# Antibody mutations at the interface with a Ditylenchus dipsaci HMG box protein

The target is an HMG box domain-containing protein from Ditylenchus dipsaci.

Target sequence: MAKAAKKKVDAAGDSDSPKKAIKRVKKSKEGPKRAMSAYMYWFIENRPRIAESCSGPEVMKAAGAEWKTVEDKSKWEKLAADDKKRFQDESAS

Starting Fv, with heavy chain (HC) and light chain (LC) each numbered sequentially: VH: EVQLVESGGGLIQPGGSLRLSCAASGLTLSDHEMHWVRQAPGKGLEWVSVLSMTGSKYYADSVKGRFTISRNNSKNTLYLQMNSLRAEDTAIYYCARVYFFALDSWGQGTLVTVSS VL: DIQMTQSPSSVSASVGDRVTITCRASQGIDDLFAWYQQKPGKAPQLLIYAASNLQSGVPPRFSGSGSGTDFTLTITSLQPEDFASYYCQQDDGGLVFTFGGGTKVEIK

The predicted pose of the binder on its target:
Amino acid sequence: MAKAAKKKVDAAGDSDSPKKAIKRVKKSKEGPKRAMSAYMYWFIENRPRIAESCSGPEVMKAAGAEWKTVEDKSKWEKLAADDKKRFQDESAS
Amino acid sequence: EVQLVESGGGLIQPGGSLRLSCAASGLTLSDHEMHWVRQAPGKGLEWVSVLSMTGSKYYADSVKGRFTISRNNSKNTLYLQMNSLRAEDTAIYYCARVYFFALDSWGQGTLVTVSS
Amino acid sequence: DIQMTQSPSSVSASVGDRVTITCRASQGIDDLFAWYQQKPGKAPQLLIYAASNLQSGVPPRFSGSGSGTDFTLTITSLQPEDFASYYCQQDDGGLVFTFGGGTKVEIK
């Protein structure tokens, strides 16, 4: 998952009326591989442990909740910053 | 450049065993989630197994108890130990590396044929 | 335990046509969703990751869209080199991948 805004399953949010209506196809983004966020780096590292105690779909919810309780995020923030620099360098080429 | 090269496939009788290898270059295997995916002749892709960066392992129900995924970090090589092979295990076996929750690098595949 | 329903199983189309392939997941798992192309005799190659991002080197006539349980791959102007099989794939959030049954695209 790239970031919190992209965690939403449906762009319509909490509506009772699911909006599966056909929409204009947006062009997919070109460029170098998208940079991962601190949460995504943390999630990749921790989801094997979280998955031992809940089913696949529930892992996403449990991980999001646990991430909010992490006090020292500096390890994953550094990984994300390095990845952002990689993305910027490759985009300038 | 990431390269993944599978080997160890071949013809084997039902009940036999084979160990597949996936040699990696351009990446350190222990830093990545790795998968095995197979494809029976003329059929679609079937997920087989995953080895996480932390050593957690999961398997498709069709192979659970018979197949074991592992790696040797000093050789930078992923393995699939396949025991009690059945005709339905006949397939090309691919190893693949995960980036951004997708298999962005695949090996060329190695053919396993299980036949009498 | 996610089931993927991919349709159609095959399509026959002309160069220049727009081709749409759909996948429906039995449960929604955010945008942990990818599309692969496989040419005969070759390993699959990643086309689209995170539902809508092109893998490096993939032509812009390919696009992915969708969220939740419904995902679509579109080829806006089919070319002869697009003759291939296409597979969707979802990560269930817990390291287990599931592939759709595949779509064979044939050029008339």

All structures here are modelled, and each effect on binding is a computed judgement of the modelled interface, not a measurement.

## The outer antibody contacts

The first mutant combines LC L54F and D92T. In CDR-L2, Leu54 lies against target Ser28, Lys29 and Glu30, with a backbone hydrogen bond to Lys29, while Asp92 in CDR-L3 touches target Gly56. The predicted effect is strongly negative. No reliable binding mode emerges, and neither mutation can be singled out as the cause.

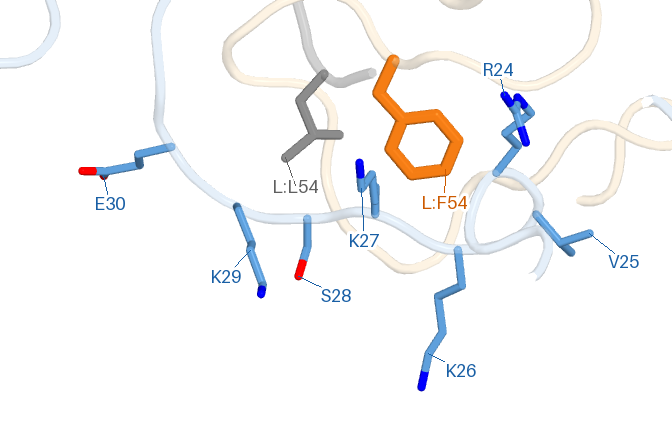
LC L54F near target Ser28, Lys29 and Glu30, with the old side chain in gray, the new one in orange and target residues in blue. Throughout, dashed lines are the polar contacts of just the one model drawn; the text counts only contacts that most of the models share.

HC S52L replaces a small CDR-H2 residue that rests on target Pro48. Its predicted effect is also strongly negative. The complex cannot be modelled with confidence, perhaps because leucine needs more room than this close approach to a helix allows.

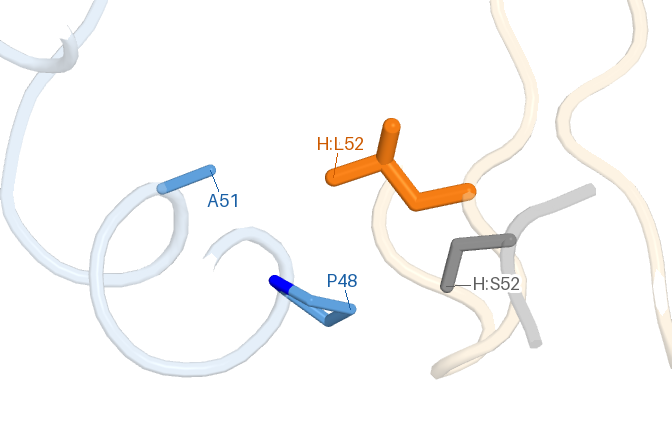
HC S52L beside target Pro48 and Ala51.

Next come LC D30N and Y49F. Asp30 in CDR-L1 touches target Met60, and framework Tyr49 lies against target Lys33 and hydrogen bonds to the Arg34 backbone. The pair has a large negative predicted effect. The antibody shifts, with Asn30 still on Met60 but Phe49 now against target Val25. Losing the tyrosine hydroxyl may release the target loop, although that mutation is not tested alone.

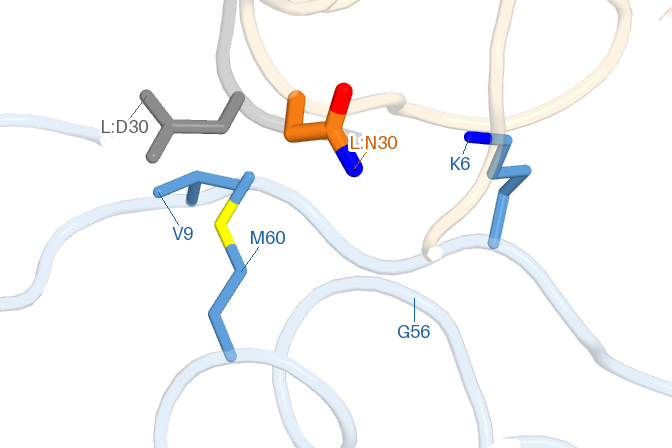
LC D30N near target Gly56 and Met60, with the old binder laid onto the new pose.

## CDR-H3 and the target loop

HC Y99R exchanges an aromatic ring that contacts target Lys33 and Met36 for a positive side chain. The predicted effect is sharply negative. No dependable pose remains, and a charge may sit poorly between a lysine and a nonpolar methionine.

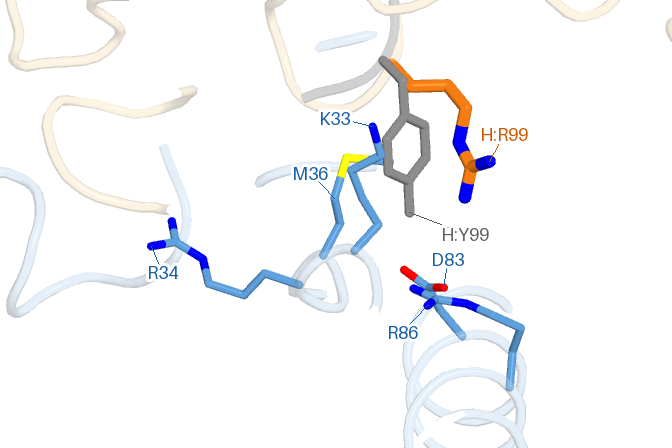
HC Y99R near target Lys33, Arg34 and Met36, with the mutant laid onto the earlier pose.

HC Y99E places the opposite charge there, together with F100T, which removes a ring lying across target Arg34, Met36 and Met40. Again the predicted effect is strongly negative. The model finds no convincing complex. Burying a charge or losing the phenylalanine's nonpolar surface could each account for this.

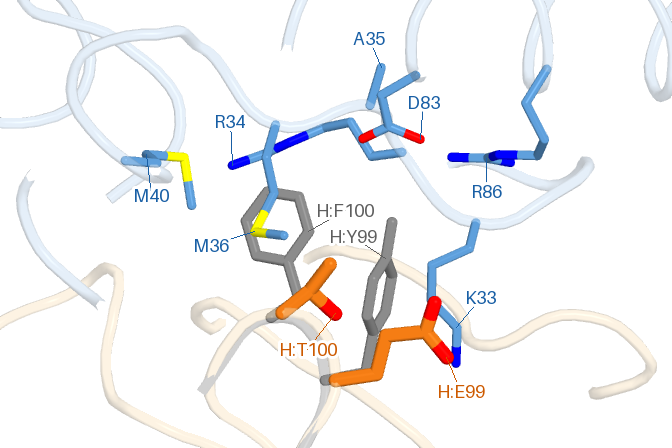
HC Y99E and F100T near target Lys33, Met36 and Met40, with the mutant laid onto the earlier pose.

## Around target Lys33, Arg47 and Pro48

In CDR-H2, HC Y58R alters a tyrosine that only grazes target Pro48, Ala51 and Glu52. The predicted effect is positive, and this mutant becomes the current lead. Arg58 hydrogen bonds to the Pro48 backbone, suggesting that a long, flexible donor reaches the helix better than the ring does. Elsewhere, LC Asp31 gains a salt bridge with target Arg34, and HC Phe101 leaves target Met40.

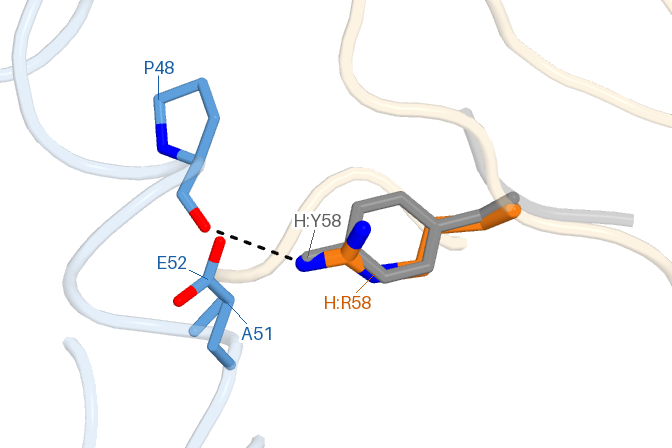
HC Y58R beside target Pro48, Ala51 and Glu52.

LC A51V and D91M are then made in the current lead. Ala51 in CDR-L2 has no lasting target contact, whereas Asp91 in CDR-L3 forms a salt bridge with target Arg47. Together they have a negative predicted effect. The pose moves, Val51 remains out of contact, and Met91 lies against Arg47 without balancing its charge, which is the likelier cost.

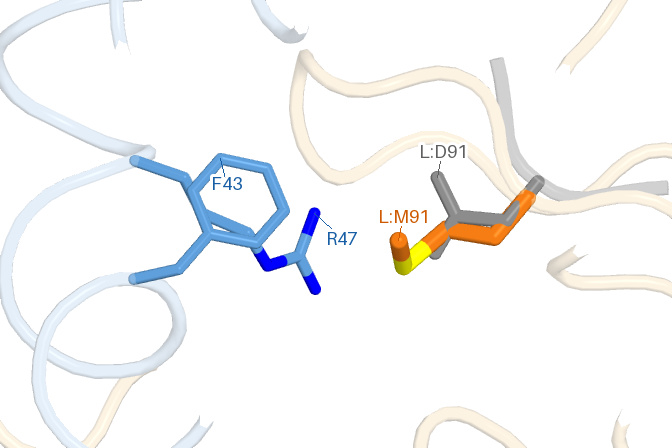
LC D91M beside target Phe43 and Arg47.

HC D104N neutralizes the CDR-H3 partner in a salt bridge with target Lys33, while LC A50W enlarges a CDR-L2 residue that just brushes target Arg34. The predicted effect is negative and large. In a shifted pose, Asn104 has no stable contact and Trp50 reaches target Met40. The broken ion pair, the added bulk or both may be responsible.

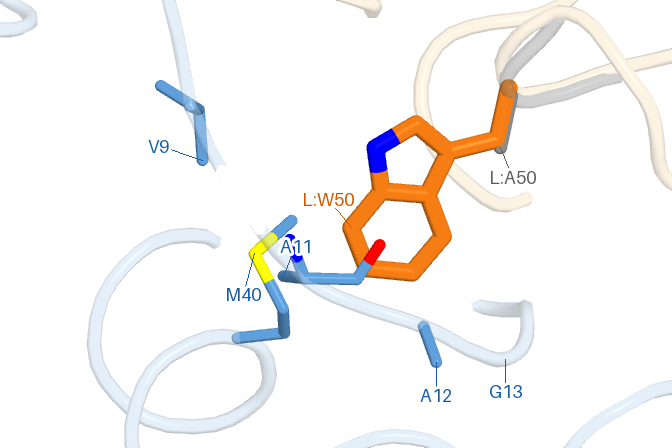
LC A50W near target Met40, with the old binder laid onto the new pose.

HC S56P, at a CDR-H2 serine with marginal contact to target Pro48, accompanies LC D91L, another replacement of the aspartate paired with target Arg47. This mutant's predicted effect is strongly negative. Its placement on the target becomes uncertain. Leucine cannot supply the salt bridge, and proline may also distort the HC loop.

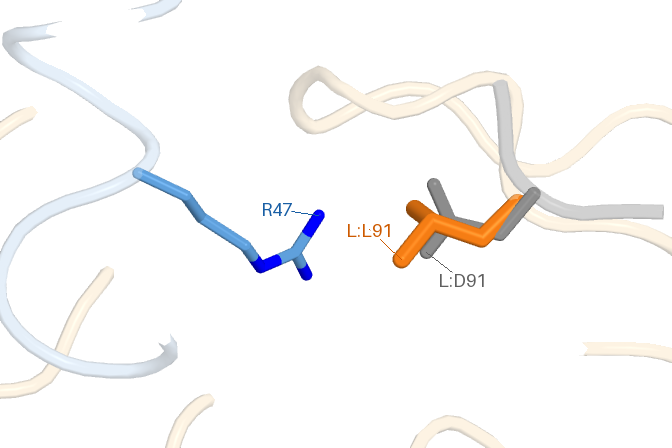
LC D91L beside target Arg47.

## The LC loops and the base of CDR-H3

LC N53S shortens a CDR-L2 residue that lightly touches target Lys29 and Arg34. The predicted effect is essentially neutral, so the current lead stands. Ser53 hydrogen bonds to Arg34, but HC Ser52 loses contact with target Pro48, and the changes may offset each other.

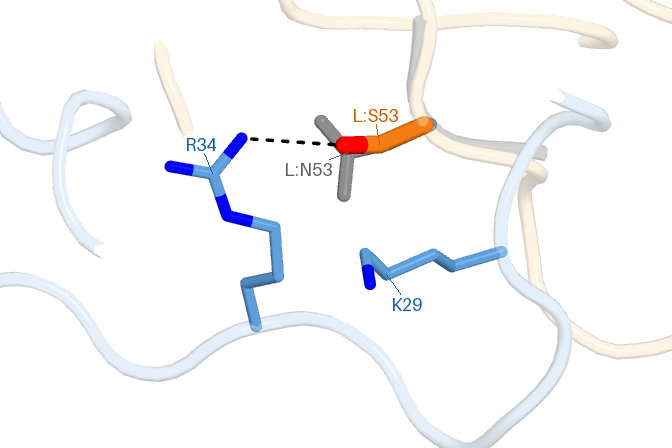
LC N53S near target Lys29 and Arg34.

HC V98L in CDR-H3 and LC D30G change two residues with no persistent target contact in the current lead. Their predicted effect is positive, and both are carried forward. Leu98 reaches target Ile44, whereas Gly30 makes no contact. HC Phe101 regains target Met40 but leaves Arg47, and the LC Asp31 salt bridge is lost. Fuller coverage of the nonpolar helix face is a plausible explanation, though the glycine could contribute indirectly.

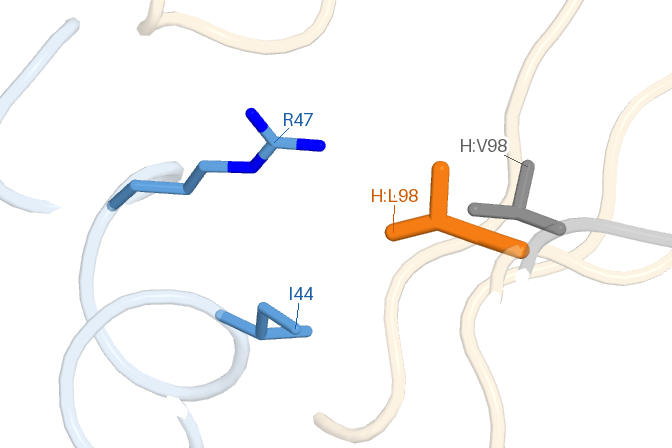
HC V98L beside target Ile44 and Arg47.

LC I29V trims a CDR-L1 residue resting on target Gly56 and Pro57, and LC D91N removes the charge facing target Arg47. Here the predicted effect is negative. Val29 only skims target Met60, and Asn91 keeps a hydrogen bond to Arg47. All three mutants lacking Asp91 fare worse, which suggests that its charge matters, although each carries a second mutation.

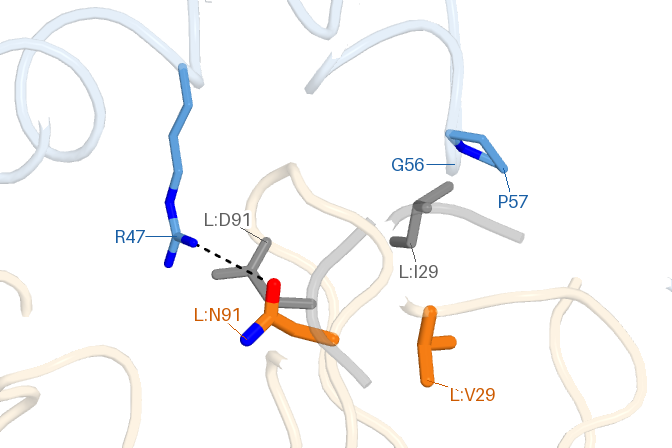
LC I29V and D91N near target Arg47, Gly56 and Pro57.

## The target helices and adjoining loop

HC T54E lengthens and charges a CDR-H2 residue that makes slight contact with target Glu45. A negative effect is predicted. Glu54 presses against Glu45, so repulsion between the carboxylates probably outweighs the added contact.

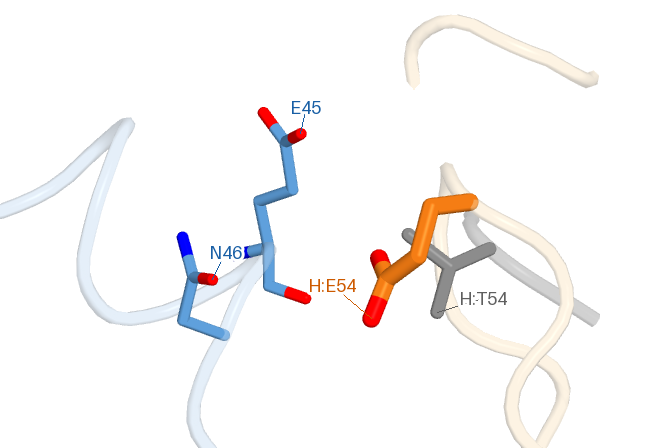
HC T54E beside target Glu45 and Asn46.

LC G93F adds a ring in CDR-L3, where glycine scarcely touches target Phe43, Arg47 and Val59. The predicted effect is positive, making this mutant the current lead. Phe93 contacts all three, along with target Ala51 and Gly56, apparently filling a largely nonpolar hollow. The antibody also shifts: HC Ser52, Ser56 and Arg58 give up their contacts with target Pro48, while Ser52 hydrogen bonds to target Glu45 and HC Asp31 reaches target Leu79.

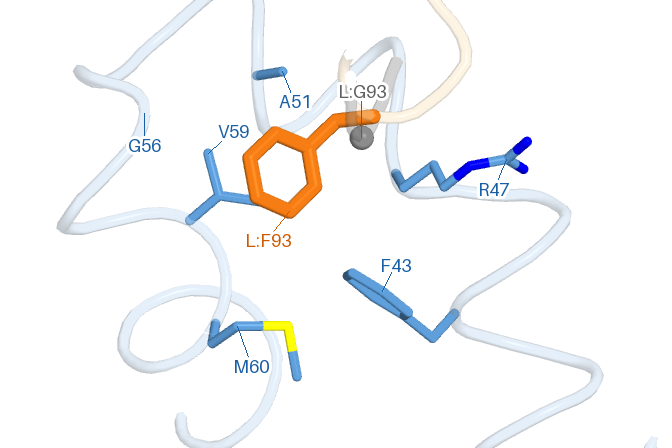
LC G93F among target Phe43, Arg47, Ala51, Gly56 and Val59, with the old binder laid onto the new pose.

HC Y99T is paired with LC D31E in CDR-L1. In the current lead, Tyr99 lies against target Lys33, Met36 and Asp83 and hydrogen bonds to Asp83, Arg86 and the Arg34 backbone; LC Asp31 merely grazes target Ala2. The predicted effect is positive, and both mutations are kept. Thr99 hydrogen bonds to Lys33 and still touches Met36, while Glu31 has no consistent contact. Like tyrosine, threonine is uncharged and carries a hydroxyl, but the reduced contacts do not explain the gain, and neither mutation is isolated.

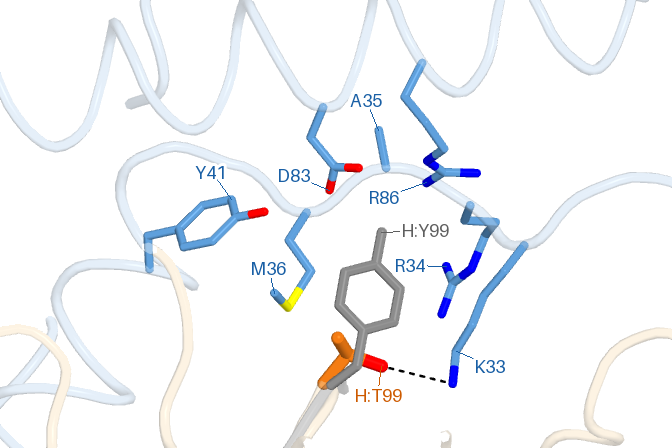
HC Y99T near target Lys33, Met36, Asp83 and Arg86.

## The resulting interface

The best design overall carries HC Y58R, V98L and Y99T with LC D30G, D31E and G93F. Its interface is modelled with confidence, and its predicted binding is far better than that of the starting antibody.

Final sequence: VH: EVQLVESGGGLIQPGGSLRLSCAASGLTLSDHEMHWVRQAPGKGLEWVSVLSMTGSKRYADSVKGRFTISRNNSKNTLYLQMNSLRAEDTAIYYCARLTFFALDSWGQGTLVTVSS VL: DIQMTQSPSSVSASVGDRVTITCRASQGIGELFAWYQQKPGKAPQLLIYAASNLQSGVPPRFSGSGSGTDFTLTITSLQPEDFASYYCQQDDFGLVFTFGGGTKVEIK

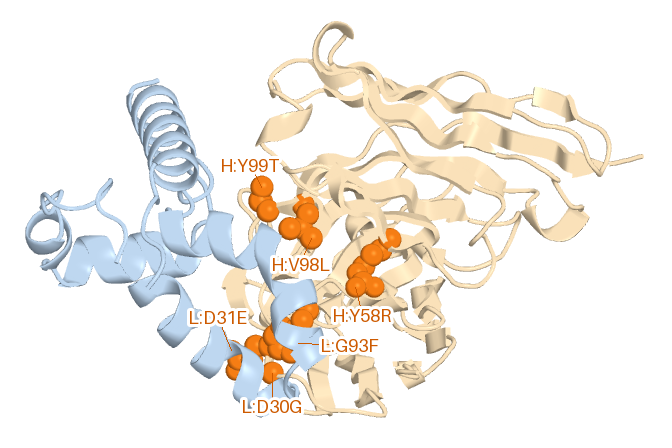
The whole final complex, with the target in pale blue, the binder in pale orange and side chains that differ from the start as orange spheres.

The predictions favor nonpolar side chains over the center of this target. HC Phe100 covers the target loop from Lys33 to Met36 and reaches Met40, HC Leu98 and Phe101 meet target Ile44, and LC Phe93 fits between target Phe43 and Val59. Around this core, they favor complementary charges: HC Glu33 and LC Asp91 for target Arg47, HC Asp104 for target Lys33, and HC Arg58, which now forms a salt bridge with target Glu52. Small hydroxyl residues at HC 52 and 54 suit target Glu45, and uncharged hydroxyl residues suit HC 99.

The clearest things to avoid are leucine at HC 52, an acid at HC 54 and arginine at HC 99. On the weaker evidence of paired mutations, the predictions also favor keeping HC Phe100, LC Tyr49 and the aspartates at LC 91 and HC 104.